# Designing a nanobody against a DUF2007 domain protein

The target was a DUF2007 domain-containing protein from Bacteroidia.

Target sequence: MTNHEDLILLFTGSEINANILKEILNDNQIGCLVKNEMRSGLTAGFGGGYPEAEASLYVTNEHFERAKVLLDEFLKSFDSE

Starting nanobody, numbered sequentially like the target: QVQLVESGGGLVQAGGSLRLSCAASGRTLRNYAVGWFRQAQGKEREFVATIGSRNDATYYTNSVKGRFTISRDDATNTVYLQMNSLKPEDTAIYYCAAITRTRGSGSYRYDLEYYWGQGTQVTVSS

A model of the two together, with the target as the first chain:
């Protein structure tokens, strides 16, 4: 049985942010998969900023709603109102 | 713009304690979430602890729970990391960051802006 769970994209952002969220989810017994991607591998000739690692974080369908609540709470802690 | 200076690092024996300070100037930290991060030699920078803006909610990475405490003192515009029961694996350069959420685009893309300090070295000998 290799395909019984659907993985749903929860978060895309920097690798640092994905790793913070991963720790929060694991602390709440929610398993997740983080995929790290090279976001800006072609810098020749255009200049600009440094390459940034980008990450996508996935959770199972059964955990998605609970994980979404935790994500929303996490992001609210960074609001600068 | 906010400017951060870490202090309080040093050499300590395993089992010991250190208190790191992150003093801010330019802007009050009250409107920012503040985090501590660390980078050991040859490793990626990793999350240690954060304290939320205004509500002081805290989050810790699993390896430091029960040993480290983040706190905020708005009167001195300073955030602290009390580190107890230190272990050799806690050895790293510790950075504080003031963190704010920028308005993200897309339904699942979230952007955070970080204003980093220059770091303070913590070395835990066995």
């Amino acid at each position: 049985m290799t395909n019984h769970e659907d993985l749903i994209l929860l978060f895309t952002g920097s690798e640092i942010n994905a790793n913070i969220l991963k720790e929060i989810l694991n602390d709440n017994q929610i398993g997740c998969l983080v995929k790290n991607e090279m976001r800006s591998g072609l810098t020749a000739g255009f200049g600009g900023g440094y390459p940034e690692a980008e990450a996508s974080l996935y959770v199972t369908n059964e955990h998605f709603e609970r994980a979404k609540v935790l994500l929303d709470e996490f992001l609210k802690s960074f609001d600068s109102e | 713009q906010v400017q951060l200076v870490e202090s309080g690092g040093g050499l300590v024996q395993a089992g010991g304690s250190l208190r790191l300070s992150c003093a801010a100037s330019g802007r009050t930290l009250r409107n920012y979430a503040v985090g501590w991060f660390r980078q050991a030699q040859g490793k990626e920078r990793e999350f240690v602890a954060t304290i939320g803006s205004r509500n002081d909610a805290t989050y810790y990475t699993n390896s430091v729970k029960g040993r480290f405490t983040i706190s905020r003192d708005d009167a001195t515009n300073t955030v602290y990391l009390q580190m107890n029961s230190l272990k050799p694996e806690d050895t790293a350069i510790y950075y504080c960051a003031a963190i704010t959420r920028t308005r993200g685009s897309g339904s699942y893309r979230y952007d955070l802006e970080y204003y980093w300090g220059q770091g303070t070295q913590v070395t835990v000998s066995s």

None of these binders was made or tested, so all structures and effects on binding are predictions.

## The CDR3 loop

The first variant changed I to V at position 99, Y to H at 110 and L to I at 112, all in the nanobody's CDR3. The calculation disfavored it. Neither design could be placed reliably on the target, so contacts offered no explanation. The start remained the baseline, the best design so far.

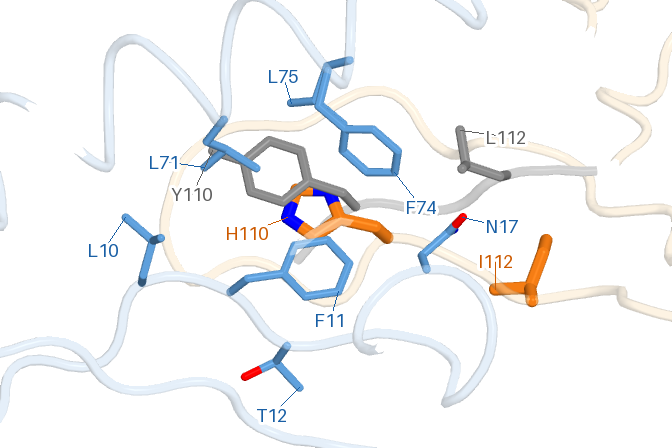
Y to H at 110 and L to I at 112 near target F11, T12 and N17, with old side chains gray, new ones orange and target residues blue. Dashes in these pictures mark polar contacts in a single prediction; the description keeps to bonds found in a majority of the models.

Changing T to K at position 100 and L to F at 112 made the modelled interaction much stronger, giving a new baseline. A credible pose emerged, with F112 against target F11, N17 and F78, while K100 found no lasting partner. A flat ring plausibly suited those aromatic neighbors, though the changes were not separated.

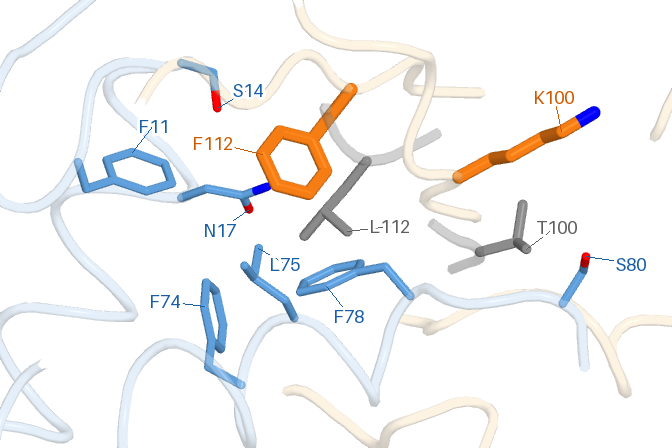
L to F at 112 and T to K at 100 near target F11, N17 and F78.

With S to N at position 53 in CDR2, D to E at 111 and F to W at 112, computed binding went down. N53 lost a hydrogen bond to the backbone of target S77. That loss may have outweighed the larger W112 reaching target L75 and E111 escaping the like charge of target E54.

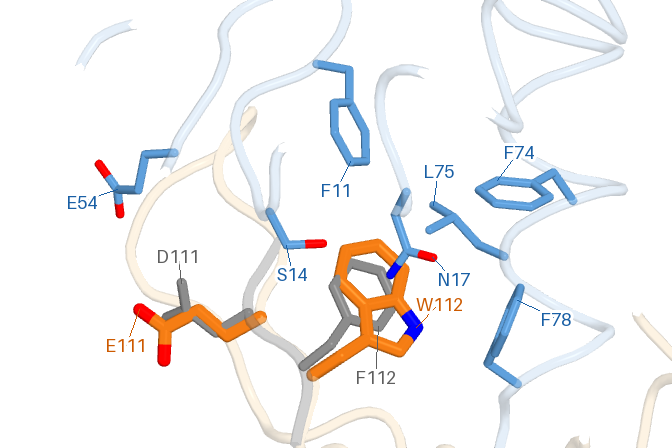
F to W at 112 and D to E at 111 near target F11, E54 and L75.

Next came A to Q at position 33 in CDR1, K to T at 100, R to L at 101 and F to D at 112. The modelled interface deteriorated. Uncharged L101 gave up the salt bridge to target D79, and D112 traded aromatic packing for hydrogen bonds with target S14 and N17, apparently a poor exchange.

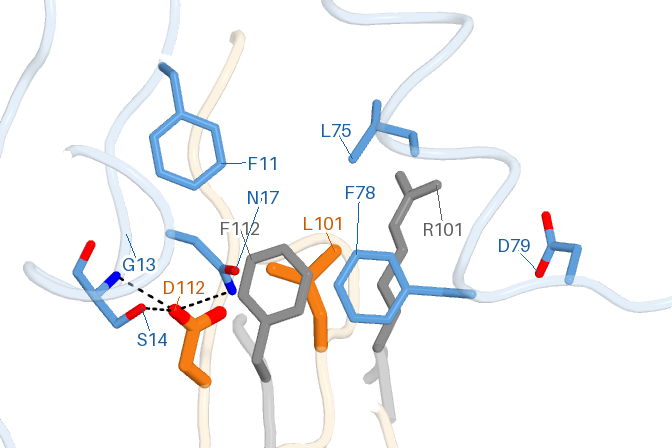
F to D at 112 and R to L at 101 near target S14, N17 and D79.

## Along the target's strand

Changing R to W at position 101, Y to M at 108 and R to D at 109 weakened the modelled interaction. M108 preserved the backbone hydrogen bond to T12 on the target's strand. However, both arginines had formed salt bridges, R101 with target D79 and R109 with target E54, and their loss probably mattered.

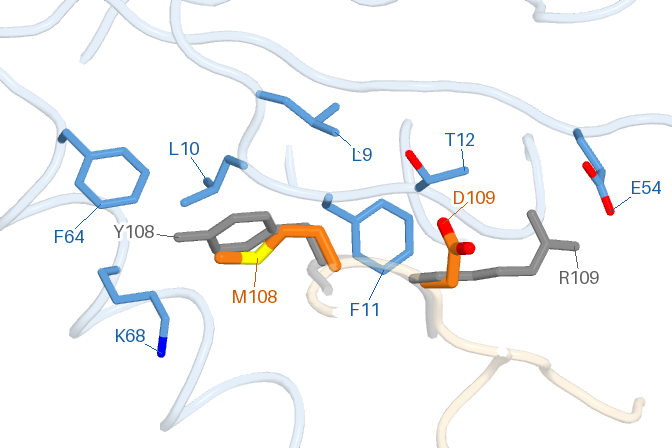
Y to M at 108 and R to D at 109 near target L9, T12 and E54.

A variant with R to F at position 54 in CDR2, R to V at 101, Y to V at 108 and F to M at 112 was predicted to be very damaging. No dependable pose remained. It had removed charges paired with target E81 and D79, along with rings resting on target L9 and F11.

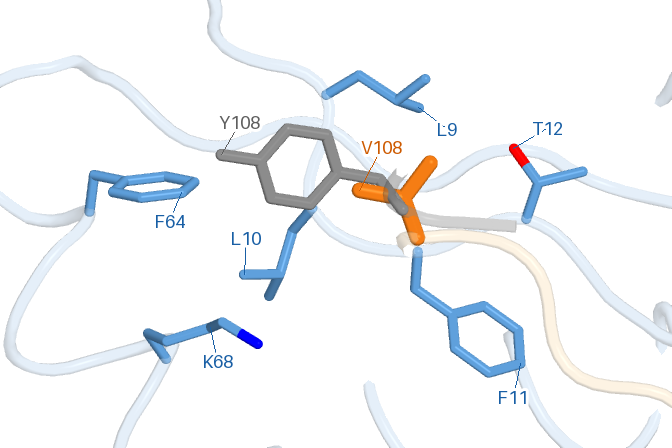
Y to V at 108 near target L9, L10 and F64.

Computed binding fell with S to A at position 53 and, at the end of CDR3, Y to M at 114 and Y to K at 115. Y114 had hydrogen-bonded to target S14 and N17, whereas methionine, lacking a hydroxyl, only brushed target I16 and N17. A53 also lost hydrogen bonds, while position 115 had no steady contact either way.

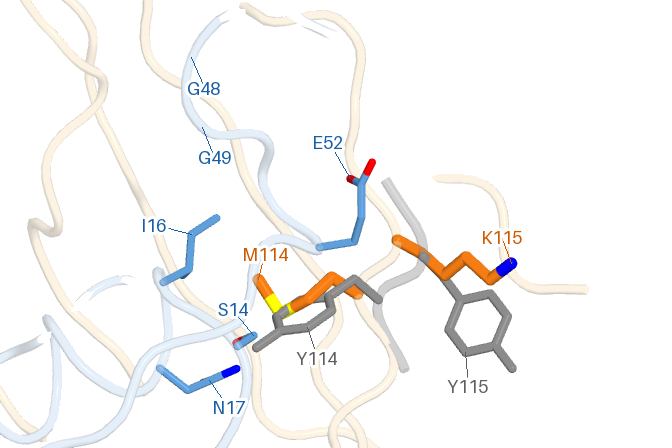
Y to M at 114 and Y to K at 115 near target S14, I16 and N17.

S to A at position 53 appeared again, with A to I at 57 in CDR2 and Y to G at 108. The modelled interface improved, and this became the baseline. A53 and G108 kept their backbone bonds to target S77 and T12, I57 grazed target E73, and nanobody N55 gained a bond to the backbone of target K76. The serine hydroxyl and tyrosine ring were evidently dispensable here.

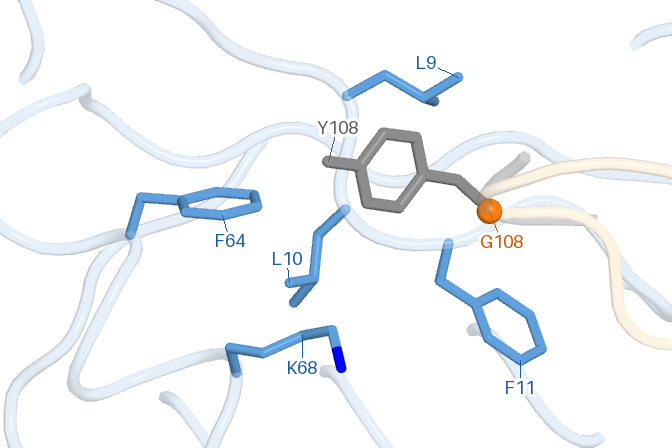
Y to G at 108 near target L9, L10 and F64.

## Around target F11 and F78

R to W at position 101 with F to V at 112 was strongly disfavored by the calculation. Both original residues had leaned on target F78, and without them the pose became uncertain. Valine may have been too short to span target F11 and F78.

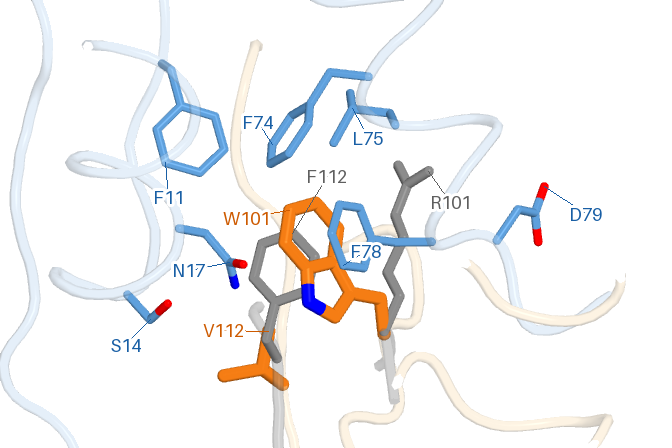
R to W at 101 and F to V at 112 near target F11 and F78.

Changing G to F at position 52 in CDR2 and F to D at 112 sent computed binding sharply down. F52 packed against target I20, F74, S77 and F78, but the nanobody shifted and A53 lost its backbone bond to target S77. D112 again replaced aromatic packing with polar contacts.

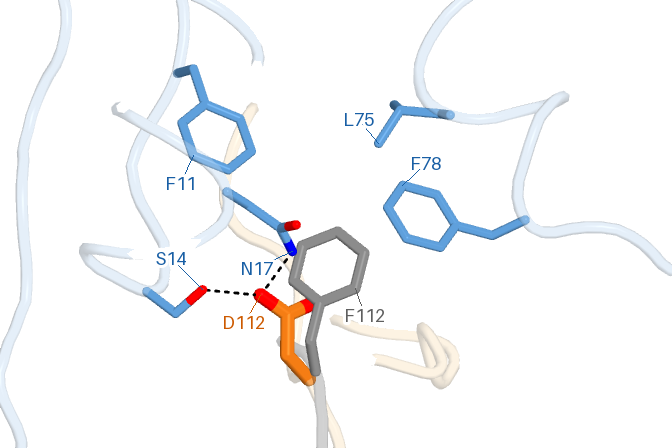
F to D at 112 near target F11, S14 and N17.

The modelled interaction also became much weaker with R to Y at position 101, R to Q at 109, F to Y at 112 and E to L at 113. No reliable placement emerged. Losing the salt bridge to target E54 or crowding a hydroxyl into F112's site could have contributed.

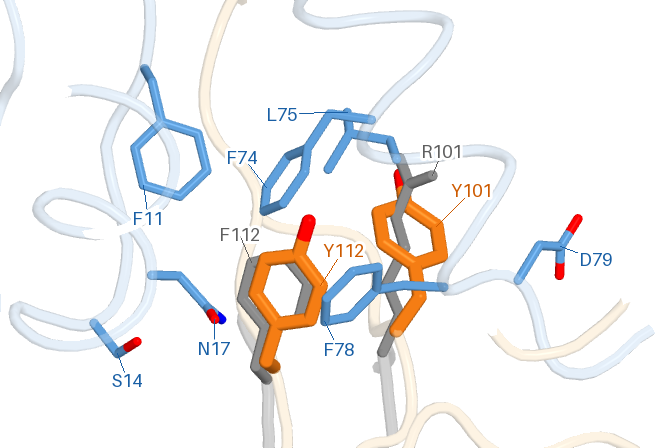
F to Y at 112 and R to Y at 101 near target F11, L75 and F78.

Another variant combined Y to G at position 59 in CDR2, Y to W at 110, F to N at 112 and Y to E at 115. The modelled interface deteriorated badly, leaving no trustworthy pose. Y59 had covered target I24 and F74, and Y110 target F11, L71 and L75, so much of the hydrophobic contact was disturbed at once.

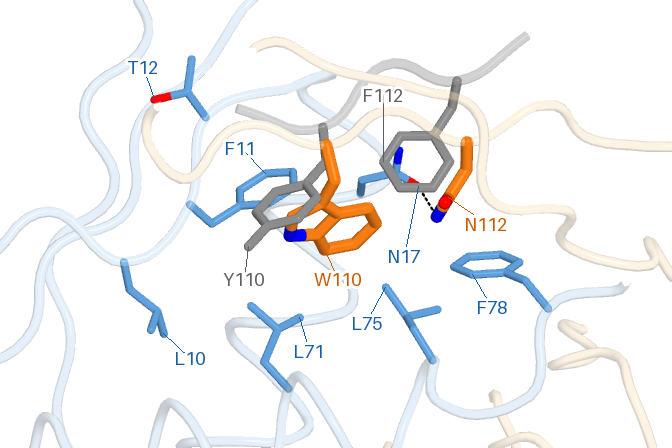
Y to W at 110 and F to N at 112 near target F11, L71 and L75.

## CDR1 and the flanks of the interface

A to G at position 33, S to P at 107, G to A at 108 and Y to H at 115 were together predicted to be advantageous, and became the baseline. A108 added packing on target L9, while G33 eased away from target F78. Nanobody K100 now touched target S80, and R101 gained a backbone bond to target F78. P107 and H115 had no steady contacts, though proline may have stiffened the loop.

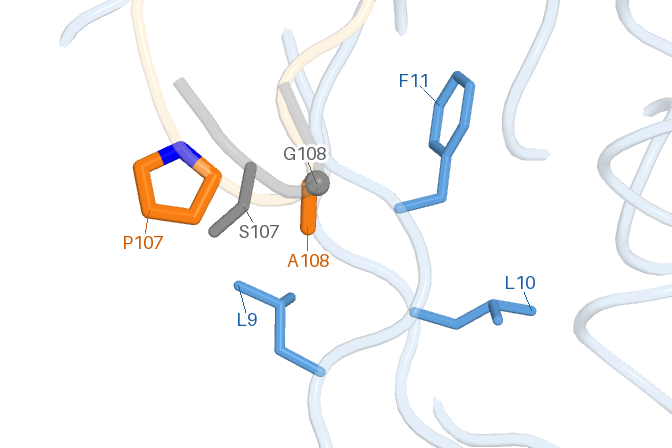
G to A at 108 and S to P at 107 near target L9, L10 and F11.

Computed binding dropped steeply with G to Q at position 33 and R to I at 101. Q33 reached target N17, but I101 lost the salt bridge to target D79 and the backbone bond to target F78. The pose shifted, breaking framework contacts with target I20, E23 and D27.

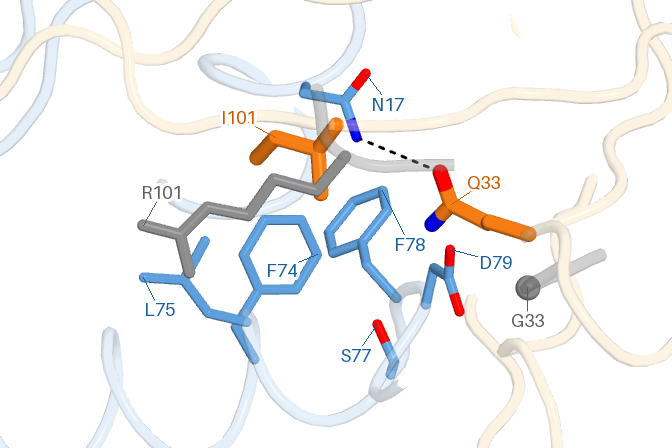
R to I at 101 and G to Q at 33 near target N17, F78 and D79.

Reverting G to A at position 33 and P to S at 107 was disfavored by the calculation. A33 pressed on target F78 again, and nanobody K100 left target S80. At least one of the glycine and proline therefore seemed useful, perhaps through loop shape.

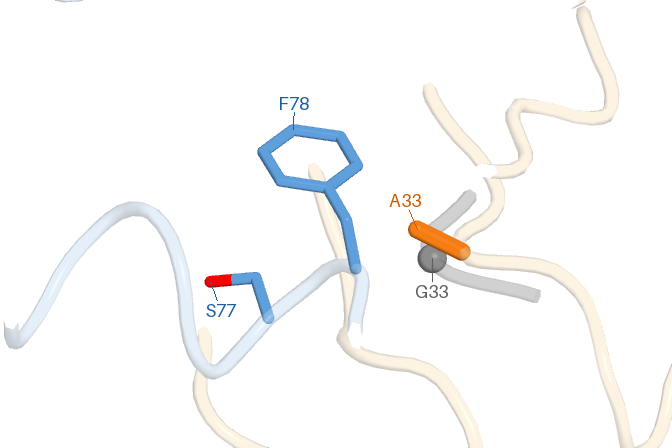
G to A at 33 near target S77 and F78.

With K to T at position 100 and A to Y at 108, the modelled interaction got weaker. Y108 added packing on target L10, but the shorter T100 missed target S80, and framework T61 lost its hydrogen bond to target E23. Extra bulk along the strand apparently did not compensate.

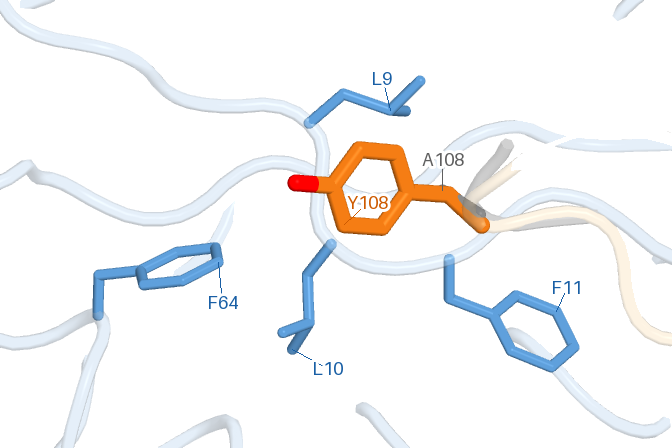
A to Y at 108 near target L9, L10 and F11.

Changing I to A at position 57, A to D at 108 and F to G at 112 was predicted to be highly damaging, and the pose was no longer credible. The changes trimmed the side chain touching target E73, put a charge where alanine had met target L9, and removed the ring beside target F11 and F78.

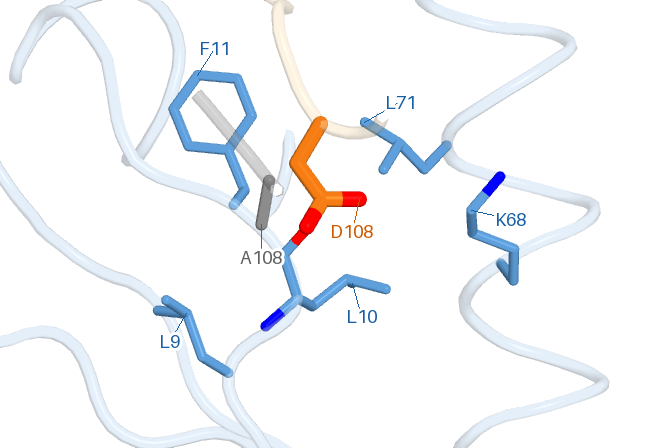
A to D at 108, laid onto the baseline's pose, near target L9, L10 and F11.

G to R at position 52, I to V at 57, K to R at 100 and R to D at 101 greatly lowered computed binding. The nanobody had no convincing placement. D101 would have faced target D79 with a like charge, and R52 may have crowded target S77.

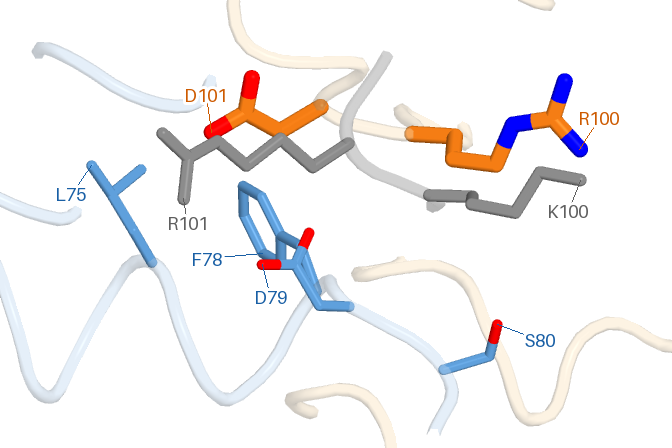
R to D at 101 and K to R at 100 near target F78, D79 and S80.

## The whole interface

The best design carried G33, A53, I57, K100, P107, A108, F112 and H115. Its predicted binding was far better than the start's, with a moderately confident interface.

Final sequence: QVQLVESGGGLVQAGGSLRLSCAASGRTLRNYGVGWFRQAQGKEREFVATIGARNDITYYTNSVKGRFTISRDDATNTVYLQMNSLKPEDTAIYYCAAIKRTRGSGPARYDFEYHWGQGTQVTVSS

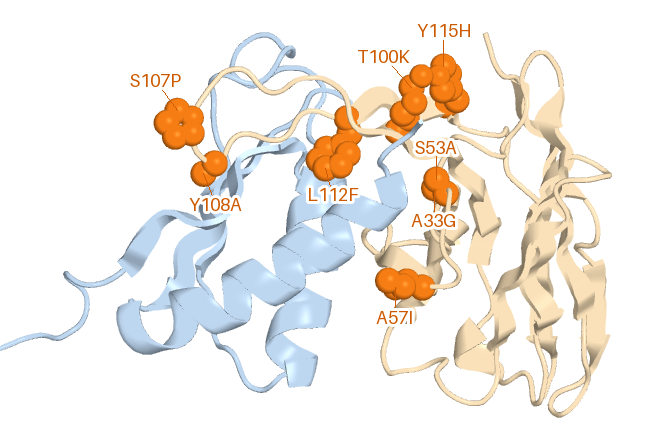
The final complex, with the target pale blue, the nanobody pale orange and side chains differing from the start as orange spheres.

The predictions favored aromatic cover for the target's hydrophobic surface: F112 on target F11, L75 and F78, Y110 beside it, and Y59 on target I24 and F74. Y114 added hydrogen bonds to target S14 and N17, and framework F37 and F47 covered target I20. Around these, the calculation preferred positive side chains, with R101 facing target D79, R109 facing target E54 and K65 facing target D27.

Small residues sufficed at positions 53 and 108, whose backbones bonded to target S77 and T12. The predictions argued against bulk at 33 or 52, acids at 101, 108, 109 or 112, and any tested replacement for F112. Because every variant combined changes, these preferences remain inferences about individual positions.